# A minibinder against bacterial 3-dehydroquinate dehydratase

The binder covers a surface in the C-terminal part of bacterial 3-dehydroquinate dehydratase: an exposed strand edge, the loops and short helical turns around it, and one face of a neighbouring helix. The binder, 94 residues long, meets this surface with a strand, two helices and several loops. Every structure and binding outcome here comes from computational prediction, with nothing measured.

Target sequence: MRILVLHGPNLNLLGRREPELYGLVDLATIDAMLQRAGQRLGIAVDCVQSNHEGQLIDAIQSAIGRCDGIVINPGGLSHSSVSLRDALAAGPPALEVHLSNIHAREPFRQRSLTAGACLGGVYGLGAAGYVLALEGLVARLRDAGKA

Starting binder: MSYKVEPVDNPEEAAKAVEKYYKEKGIEPIFPYEILLRMIELAKDRPFVLLMNRKKDDPEDKPFLVVFYYEDGKIVPAFLENKEEFNELVRERR

This is the structural model for those sequences.
Amino acid sequence: MRILVLHGPNLNLLGRREPELYGLVDLATIDAMLQRAGQRLGIAVDCVQSNHEGQLIDAIQSAIGRCDGIVINPGGLSHSSVSLRDALAAGPPALEVHLSNIHAREPFRQRSLTAGACLGGVYGLGAAGYVLALEGLVARLRDAGKA
Amino acid sequence: MSYKVEPVDNPEEAAKAVEKYYKEKGIEPIFPYEILLRMIELAKDRPFVLLMNRKKDDPEDKPFLVVFYYEDGKIVPAFLENKEEFNELVRERR
């Protein structure tokens, strides 16, 4: 089993801005947490960050037939990118993650265009949200294999 | 119809309430009990949201939302069927 983890625009700045919203954990620490979780679960985890919508779309497309699932934090693209939504809809099963509770923020952040193309989402658990989304997705995929 | 569950004292009761809600609504959960329990335990006092799209529907604006928040040190799992109810709940808790 192989899971692709995608970090959208500006997530490479974690640990340097708005610690009240995102905490102090940087992206390298999140990726390390995900790799350790992958080892515990007996799966391969690929982590990719991009500030570029097209690169995220290409990564999702390259995951078709190669990865069993996606965990994605689309960053601000959640609220604006129909193209990313369409890529997610064509790609492997996905879960959306945001570190903060986007549903309690500015009105333009409360609408996620990408969430509808996913199985669902986890919001407001900080860095742990990634790991728990990964574990939940893996459990869901293993249960579907038993049917 | 969305509804609130009465505040509970511990994460296990909250997770069981969510499982009961899923069963009553015929919802296929994304997160099994053990993972849901860990989410509740790790959140401590922080509110968090789980969103689940309907399995048969187009990804329309009617996901199932489970909001966990805290009231007087007790856990409240709230089951919401639209974001308007969620936005009202969050405004009242600010």

Each mutant is built on the best design so far, the parent, and compared with it. All changes are in the binder, and target residues are identified as such.

## 1. I30K and K83R

Loop residue I30 rests on target L95 and L119. K83, in helix 3, hydrogen-bonds to target H103 and the backbone of Q110.

Predicted affinity is much lower, and the starting design remains the parent. K30 gives up the hydrophobic packing and brings a positive charge near target R140, while R83 only grazes K83's partners. Charge repulsion and lost hydrogen bonds may both contribute.

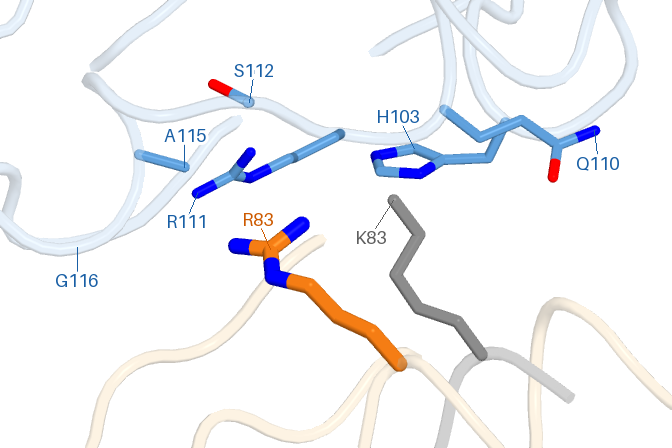
K83R near target H103, Q110 and S112, with the old side chain gray, the new one orange and target residues blue. Dashes in these pictures mark polar contacts in a single prediction; the text counts only contacts that most of the models share.

## 2. R38V, L42V and F48Y

In helix 2, R38 lies against target L132 and forms a salt bridge with E135, while L42 brushes target A128 and L132. Loop residue F48 sits on target G124 and L125.

The calculation strongly disfavors this mutant, which is dropped. It yields no reliable bound structure. Valine cannot make the salt bridge and is a poor helix former, so helix 2 is a plausible source of trouble, though F48Y cannot be excluded.

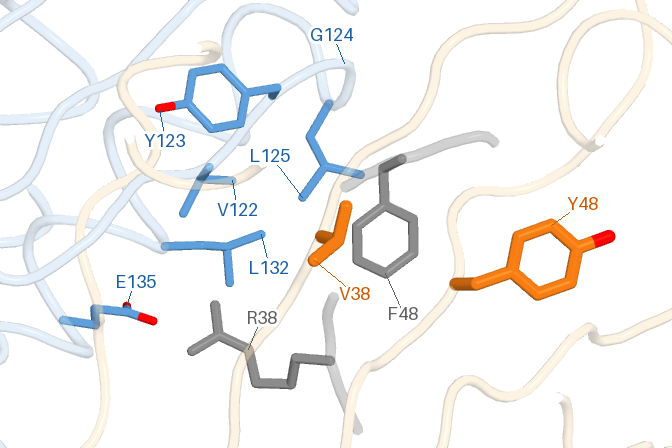
R38V and F48Y, laid onto the parent's pose, near target G124, L125, L132 and E135.

## 3. M39F and P59L

M39, in helix 2, fits against target V122, L125 and L132. The backbone of loop residue P59 hydrogen-bonds to target R85.

Computed binding goes down, so the parent stays. F39 reaches the same hydrophobic residues, but L59 hardly meets target R85. Removing proline may loosen the loop, or the rigid ring may fit less well than flexible methionine.

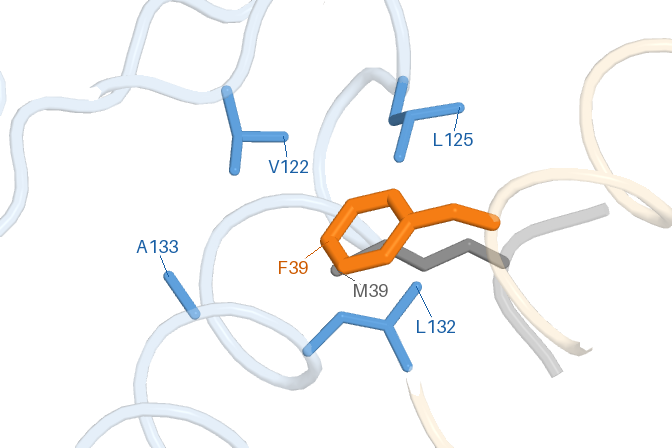
M39F beside target V122, L125 and L132.

## 4. F31K, P32A and L51Y

Loop residue F31 covers target L95, V122 and G136, and P32 touches target A139. Strand residue L51 contacts target G120 and Y123 and pairs its backbone with G121.

This mutant is expected to be a far weaker binder and is discarded. The model cannot place it with confidence. Putting a charged lysine into F31's nonpolar site is a likely cost, although the other changes could also disturb the loop and strand.

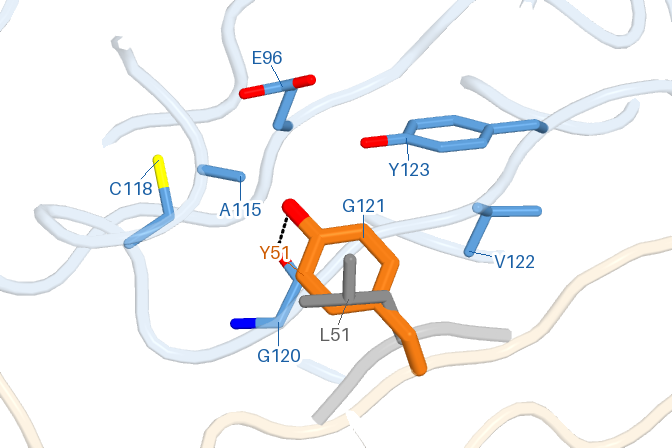
L51Y near target G120, G121, V122 and Y123.

## 5. R46Y and N87D

Loop residue R46 makes only glancing contact with target L125 and G126. N87, in helix 3, just reaches target H103 and Q110.

Predicted binding is improved, and this mutant becomes the parent. Y46 lies on target G124 and L125 and hydrogen-bonds to the L125 backbone. D87 forms a salt bridge with target R105. Elsewhere, binder F48, L50 and L65 gain packing on target N101, A104 and F108, respectively. Both changes turn marginal contacts into definite ones, so either could explain the gain.

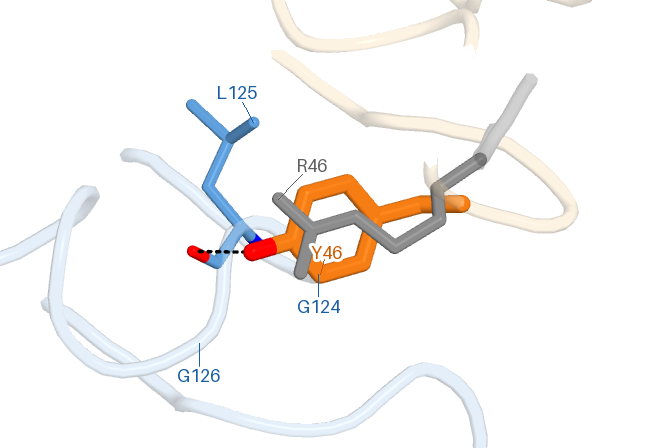
R46Y beside target G124, L125 and G126.

## 6. Y46I and P63L

Y46 has its packing on target G124 and L125 and its hydrogen bond to L125. Loop residue P63 touches target F108.

Predicted binding is essentially unchanged, and the parent is kept. I46 preserves the packing without the hydrogen bond, L63 contacts target P107 and F108, and binder L42 now reaches target L125. The hydrogen bond appears dispensable, unless the added packing offsets its loss.

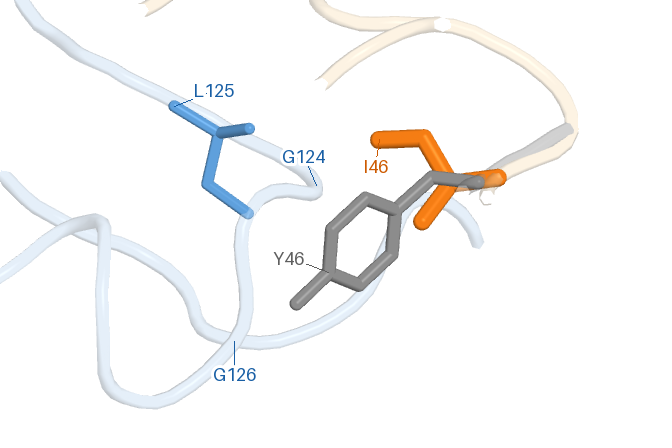
Y46I beside target G124, L125 and G126.

## 7. Y46Q and L50I

Y46 again starts on target G124 and L125. Strand residue L50 contacts target A104 and Y123 and pairs with the Y123 backbone.

Predicted affinity is lower, and neither change is kept. Q46 touches only target G124. I50 keeps the strand pairing but trades target A104 for F108, and binder F48 loses its packing on target N101. Polar glutamine may cover target L125 less well than tyrosine or isoleucine, though its effect is not isolated.

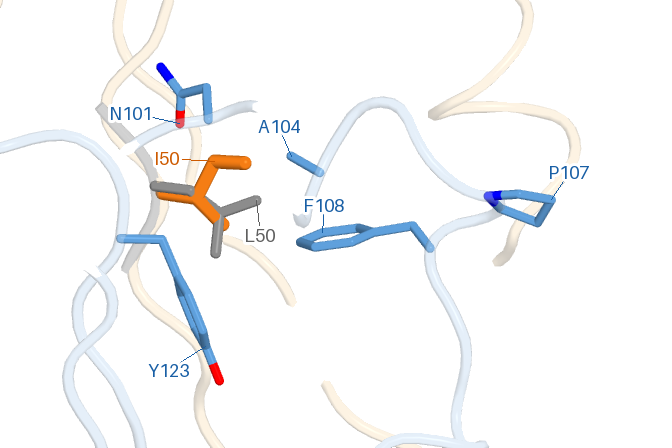
L50I among target N101, A104, F108 and Y123.

## 8. I30T and F31G

Together these loop residues cover a nonpolar patch: I30 on target L95, L119 and G120, and F31 on target L95, V122 and G136.

Computed binding goes down sharply, leaving the parent in place. No dependable pose emerges. Threonine is smaller and more polar than isoleucine, and glycine removes the ring altogether, which probably strips the loop of its hydrophobic anchor.

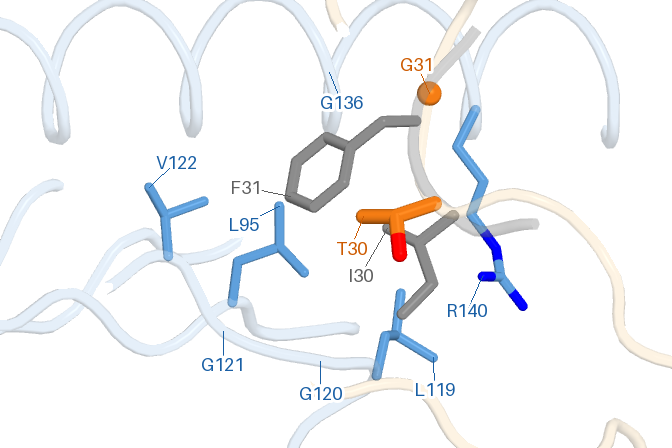
I30T and F31G near target L95, L119, V122 and G136.

## 9. I35Q and Y46W

I35, in helix 2, leans on target L132 and E135, while Y46 covers target G124 and L125.

The mutant is heavily disfavored by the calculation and set aside. Its placement is too uncertain to read contacts from. Glutamine may weaken the helix's nonpolar face, or tryptophan may be too bulky for the target loop.

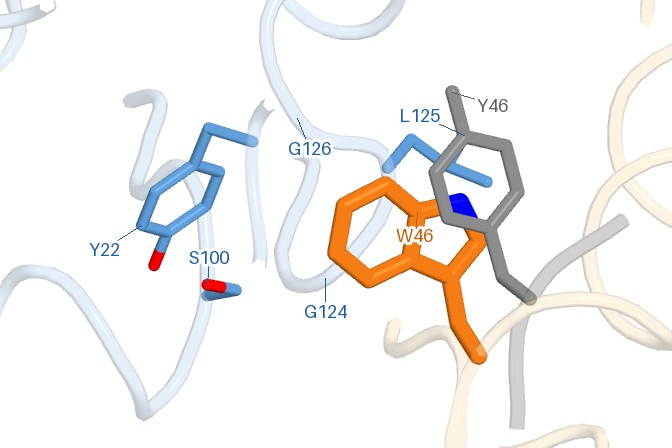
Y46W near target G124, L125 and G126.

## 10. E28K and K83Y

Loop residue E28 forms a salt bridge with target R140. In this parent, K83 touches target F108 and lies near the like charge of target R105.

The mutant is expected to be a stronger binder and takes over as parent. K28 packs against target R140 despite their shared charge and forms a salt bridge with target D143. Y83 rests on target R111. Binder D61 gains a salt bridge with target R85, while packing on target A104, R105 and F108 is lost. Relieving repulsion at position 83 may help, but the changes are not separated.

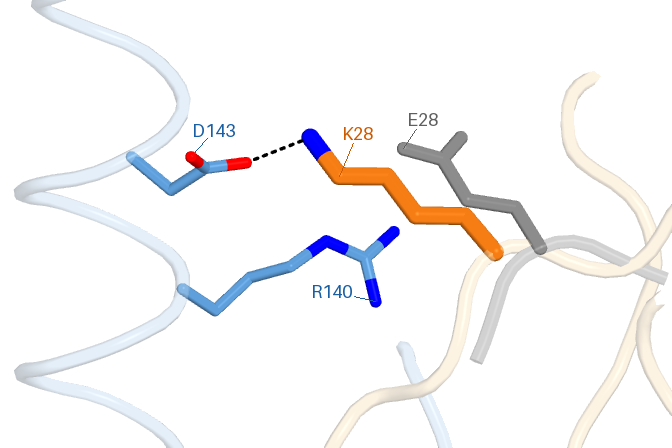
E28K beside target R140 and D143.

## 11. F48L and R54Q

F48 touches target N101 and hydrogen-bonds to it through its own backbone. Loop residue R54 hydrogen-bonds to the backbone of target A115, G116 and C118.

Predicted affinity is about the same, so the parent stands. L48 only skims target Y123 and G124. Q54 contacts target G116 and makes a backbone hydrogen bond with L119, and binder M52 shifts from target G120 to Y123. Both old side chains seem replaceable.

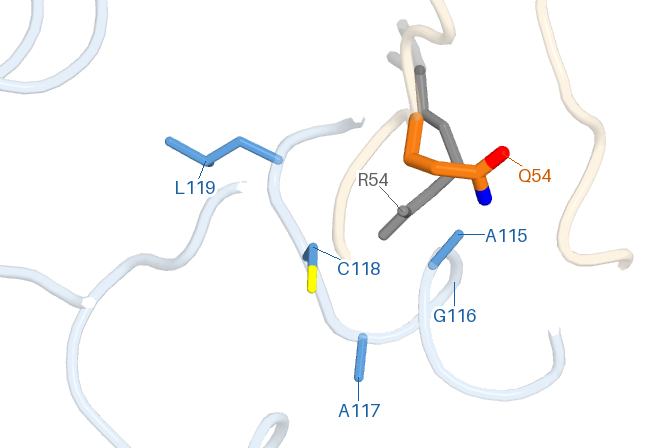
R54Q beside target A115, G116, C118 and L119.

## 12. I30L, Y83S and F86N

I30 sits on target L95, L119 and G120, and Y83 on target R111. F86, in helix 3, has no persistent target contact here.

Predicted binding is reduced, and the mutant is not kept. L30 retains isoleucine's partners, but neither S83 nor N86 holds a contact, and the bridge from binder D61 to target R85 disappears. Losing the tyrosine's packing is a plausible cause.

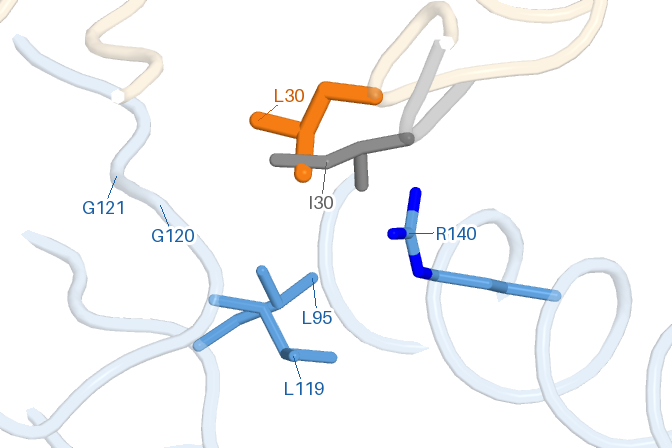
I30L beside target L95, L119 and G120.

## 13. K28E and D61Y

K28 lies against target R140 and pairs with D143. Loop residue D61 pairs with target R85.

Computed binding holds about level, and the parent is retained. E28 restores the salt bridge to target R140, while Y61 scarcely reaches target R85 and G116. Position 28 apparently accepts either charge, since each finds a partner. This hints that K83Y mattered more in mutant 10, though compensation by D61Y is possible.

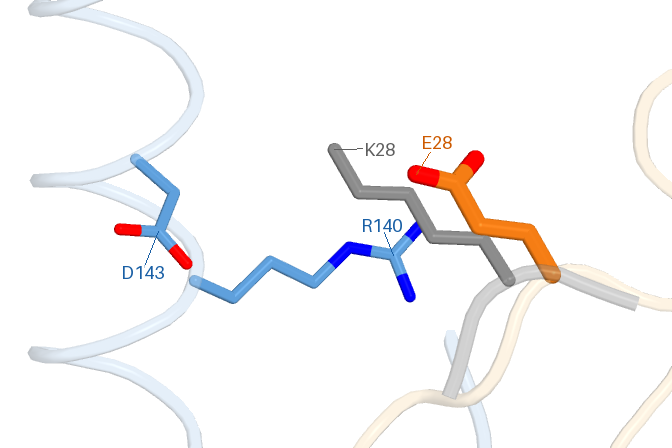
K28E beside target R140 and D143.

## 14. R54M, F86T and D87N

R54 hydrogen-bonds to the target backbone at A115, G116 and C118. F86 lacks a stable contact, and D87 now only brushes target Q110.

The calculation has no clear preference, so the parent continues. M54 packs on target G116 and L119, T86 touches target H103, and N87 hydrogen-bonds to target Q110. Binder F31 gains packing while I35 and M39 lose some, and K28 loses its salt bridge. These shifts may cancel.

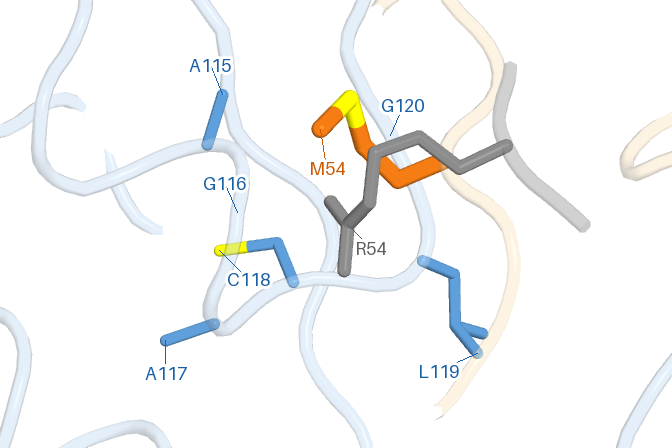
R54M beside target G116, C118 and L119.

## 15. I35L, L50I and R54F

I35 contacts target L132 and E135. L50 packs against and pairs with target Y123, and R54 hydrogen-bonds to the target backbone around G116.

Predicted affinity is higher, making this mutant the parent. L35 keeps only target E135, I50 preserves the Y123 contacts, and F54 lies on target A115 and G116. Binder F31 gains target L132, M52 gains target Y123, and Y83 hydrogen-bonds to the target S112 backbone. Some contacts go, including K28's salt bridge.

The gain may reflect a better overall fit, and no single change can claim it. L50I also appeared in mutant 7, with lower predicted affinity, so its effect is small or depends on context.

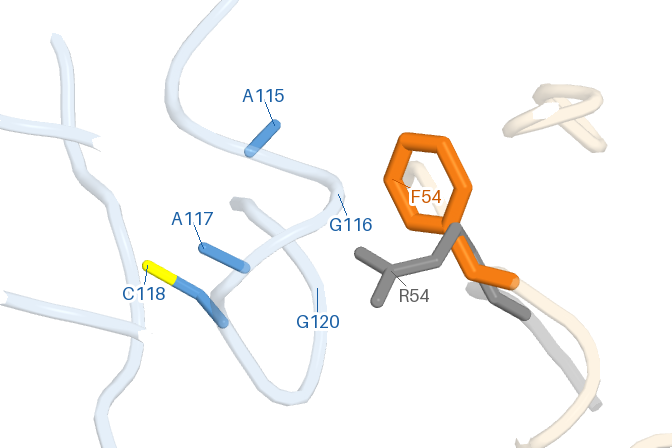
R54F beside target A115 and G116.

## 16. F48M and F54K

The F48 backbone hydrogen-bonds to target N101, and F54 covers target A115 and G116.

Predicted binding is practically unchanged, and the parent stays. M48 makes only faint contacts, while K54 hydrogen-bonds to the backbone of target G116 and C118. K28 regains its salt bridge, but the M52 and Y83 contacts gained in mutant 15 are lost. Position 54 seems able to use either packing or hydrogen bonds.

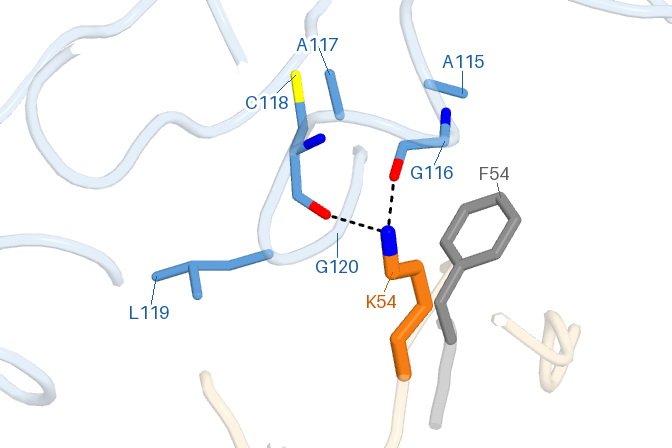
F54K beside target A115, G116 and C118.

## The final design

Mutant 15 is the best overall, carrying E28K, I35L, R46Y, L50I, R54F, K83Y and N87D. Its predicted affinity is much higher than the starting design's, and its interface is modelled with confidence.

Final binder: MSYKVEPVDNPEEAAKAVEKYYKEKGIKPIFPYELLLRMIELAKDYPFVILMNFKKDDPEDKPFLVVFYYEDGKIVPAFLENYEEFDELVRERR

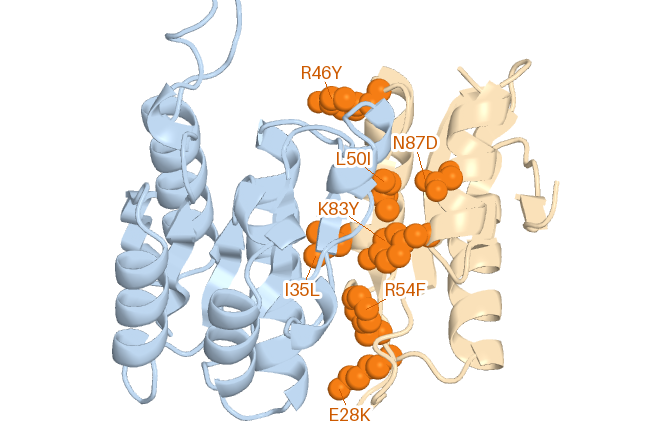
The final complex, with the target pale blue, the binder pale orange and side chains that differ from the start as orange spheres.

## What this target wants from a binder

The predictions favor a binder strand that pairs with target G121 and Y123, here through M52 and I50, flanked by hydrophobic packing. On one side, binder I30 and F31 cover target L95, L119, V122 and L132 and appear to need sizeable nonpolar side chains. Helix 2 adds leucine or isoleucine at 35, methionine at 39, and arginine at 38 for target E135. At 46, tyrosine or isoleucine suits target G124 and L125. Tyrosine at 83 is favored against target Q110, R111 and S112.

There is more freedom at binder positions 28, 48, 54 and 87, where several side chains appear in designs with similar predicted binding.

The predictions argue against charged, polar or tiny residues at 30 and 31, and against valines at 38 and 42. They also suggest caution with glutamine at 35 or 46, tryptophan at 46, arginine or serine at 83, and M39F with P59L. Every mutant combines changes, so these preferences for individual positions remain inferences.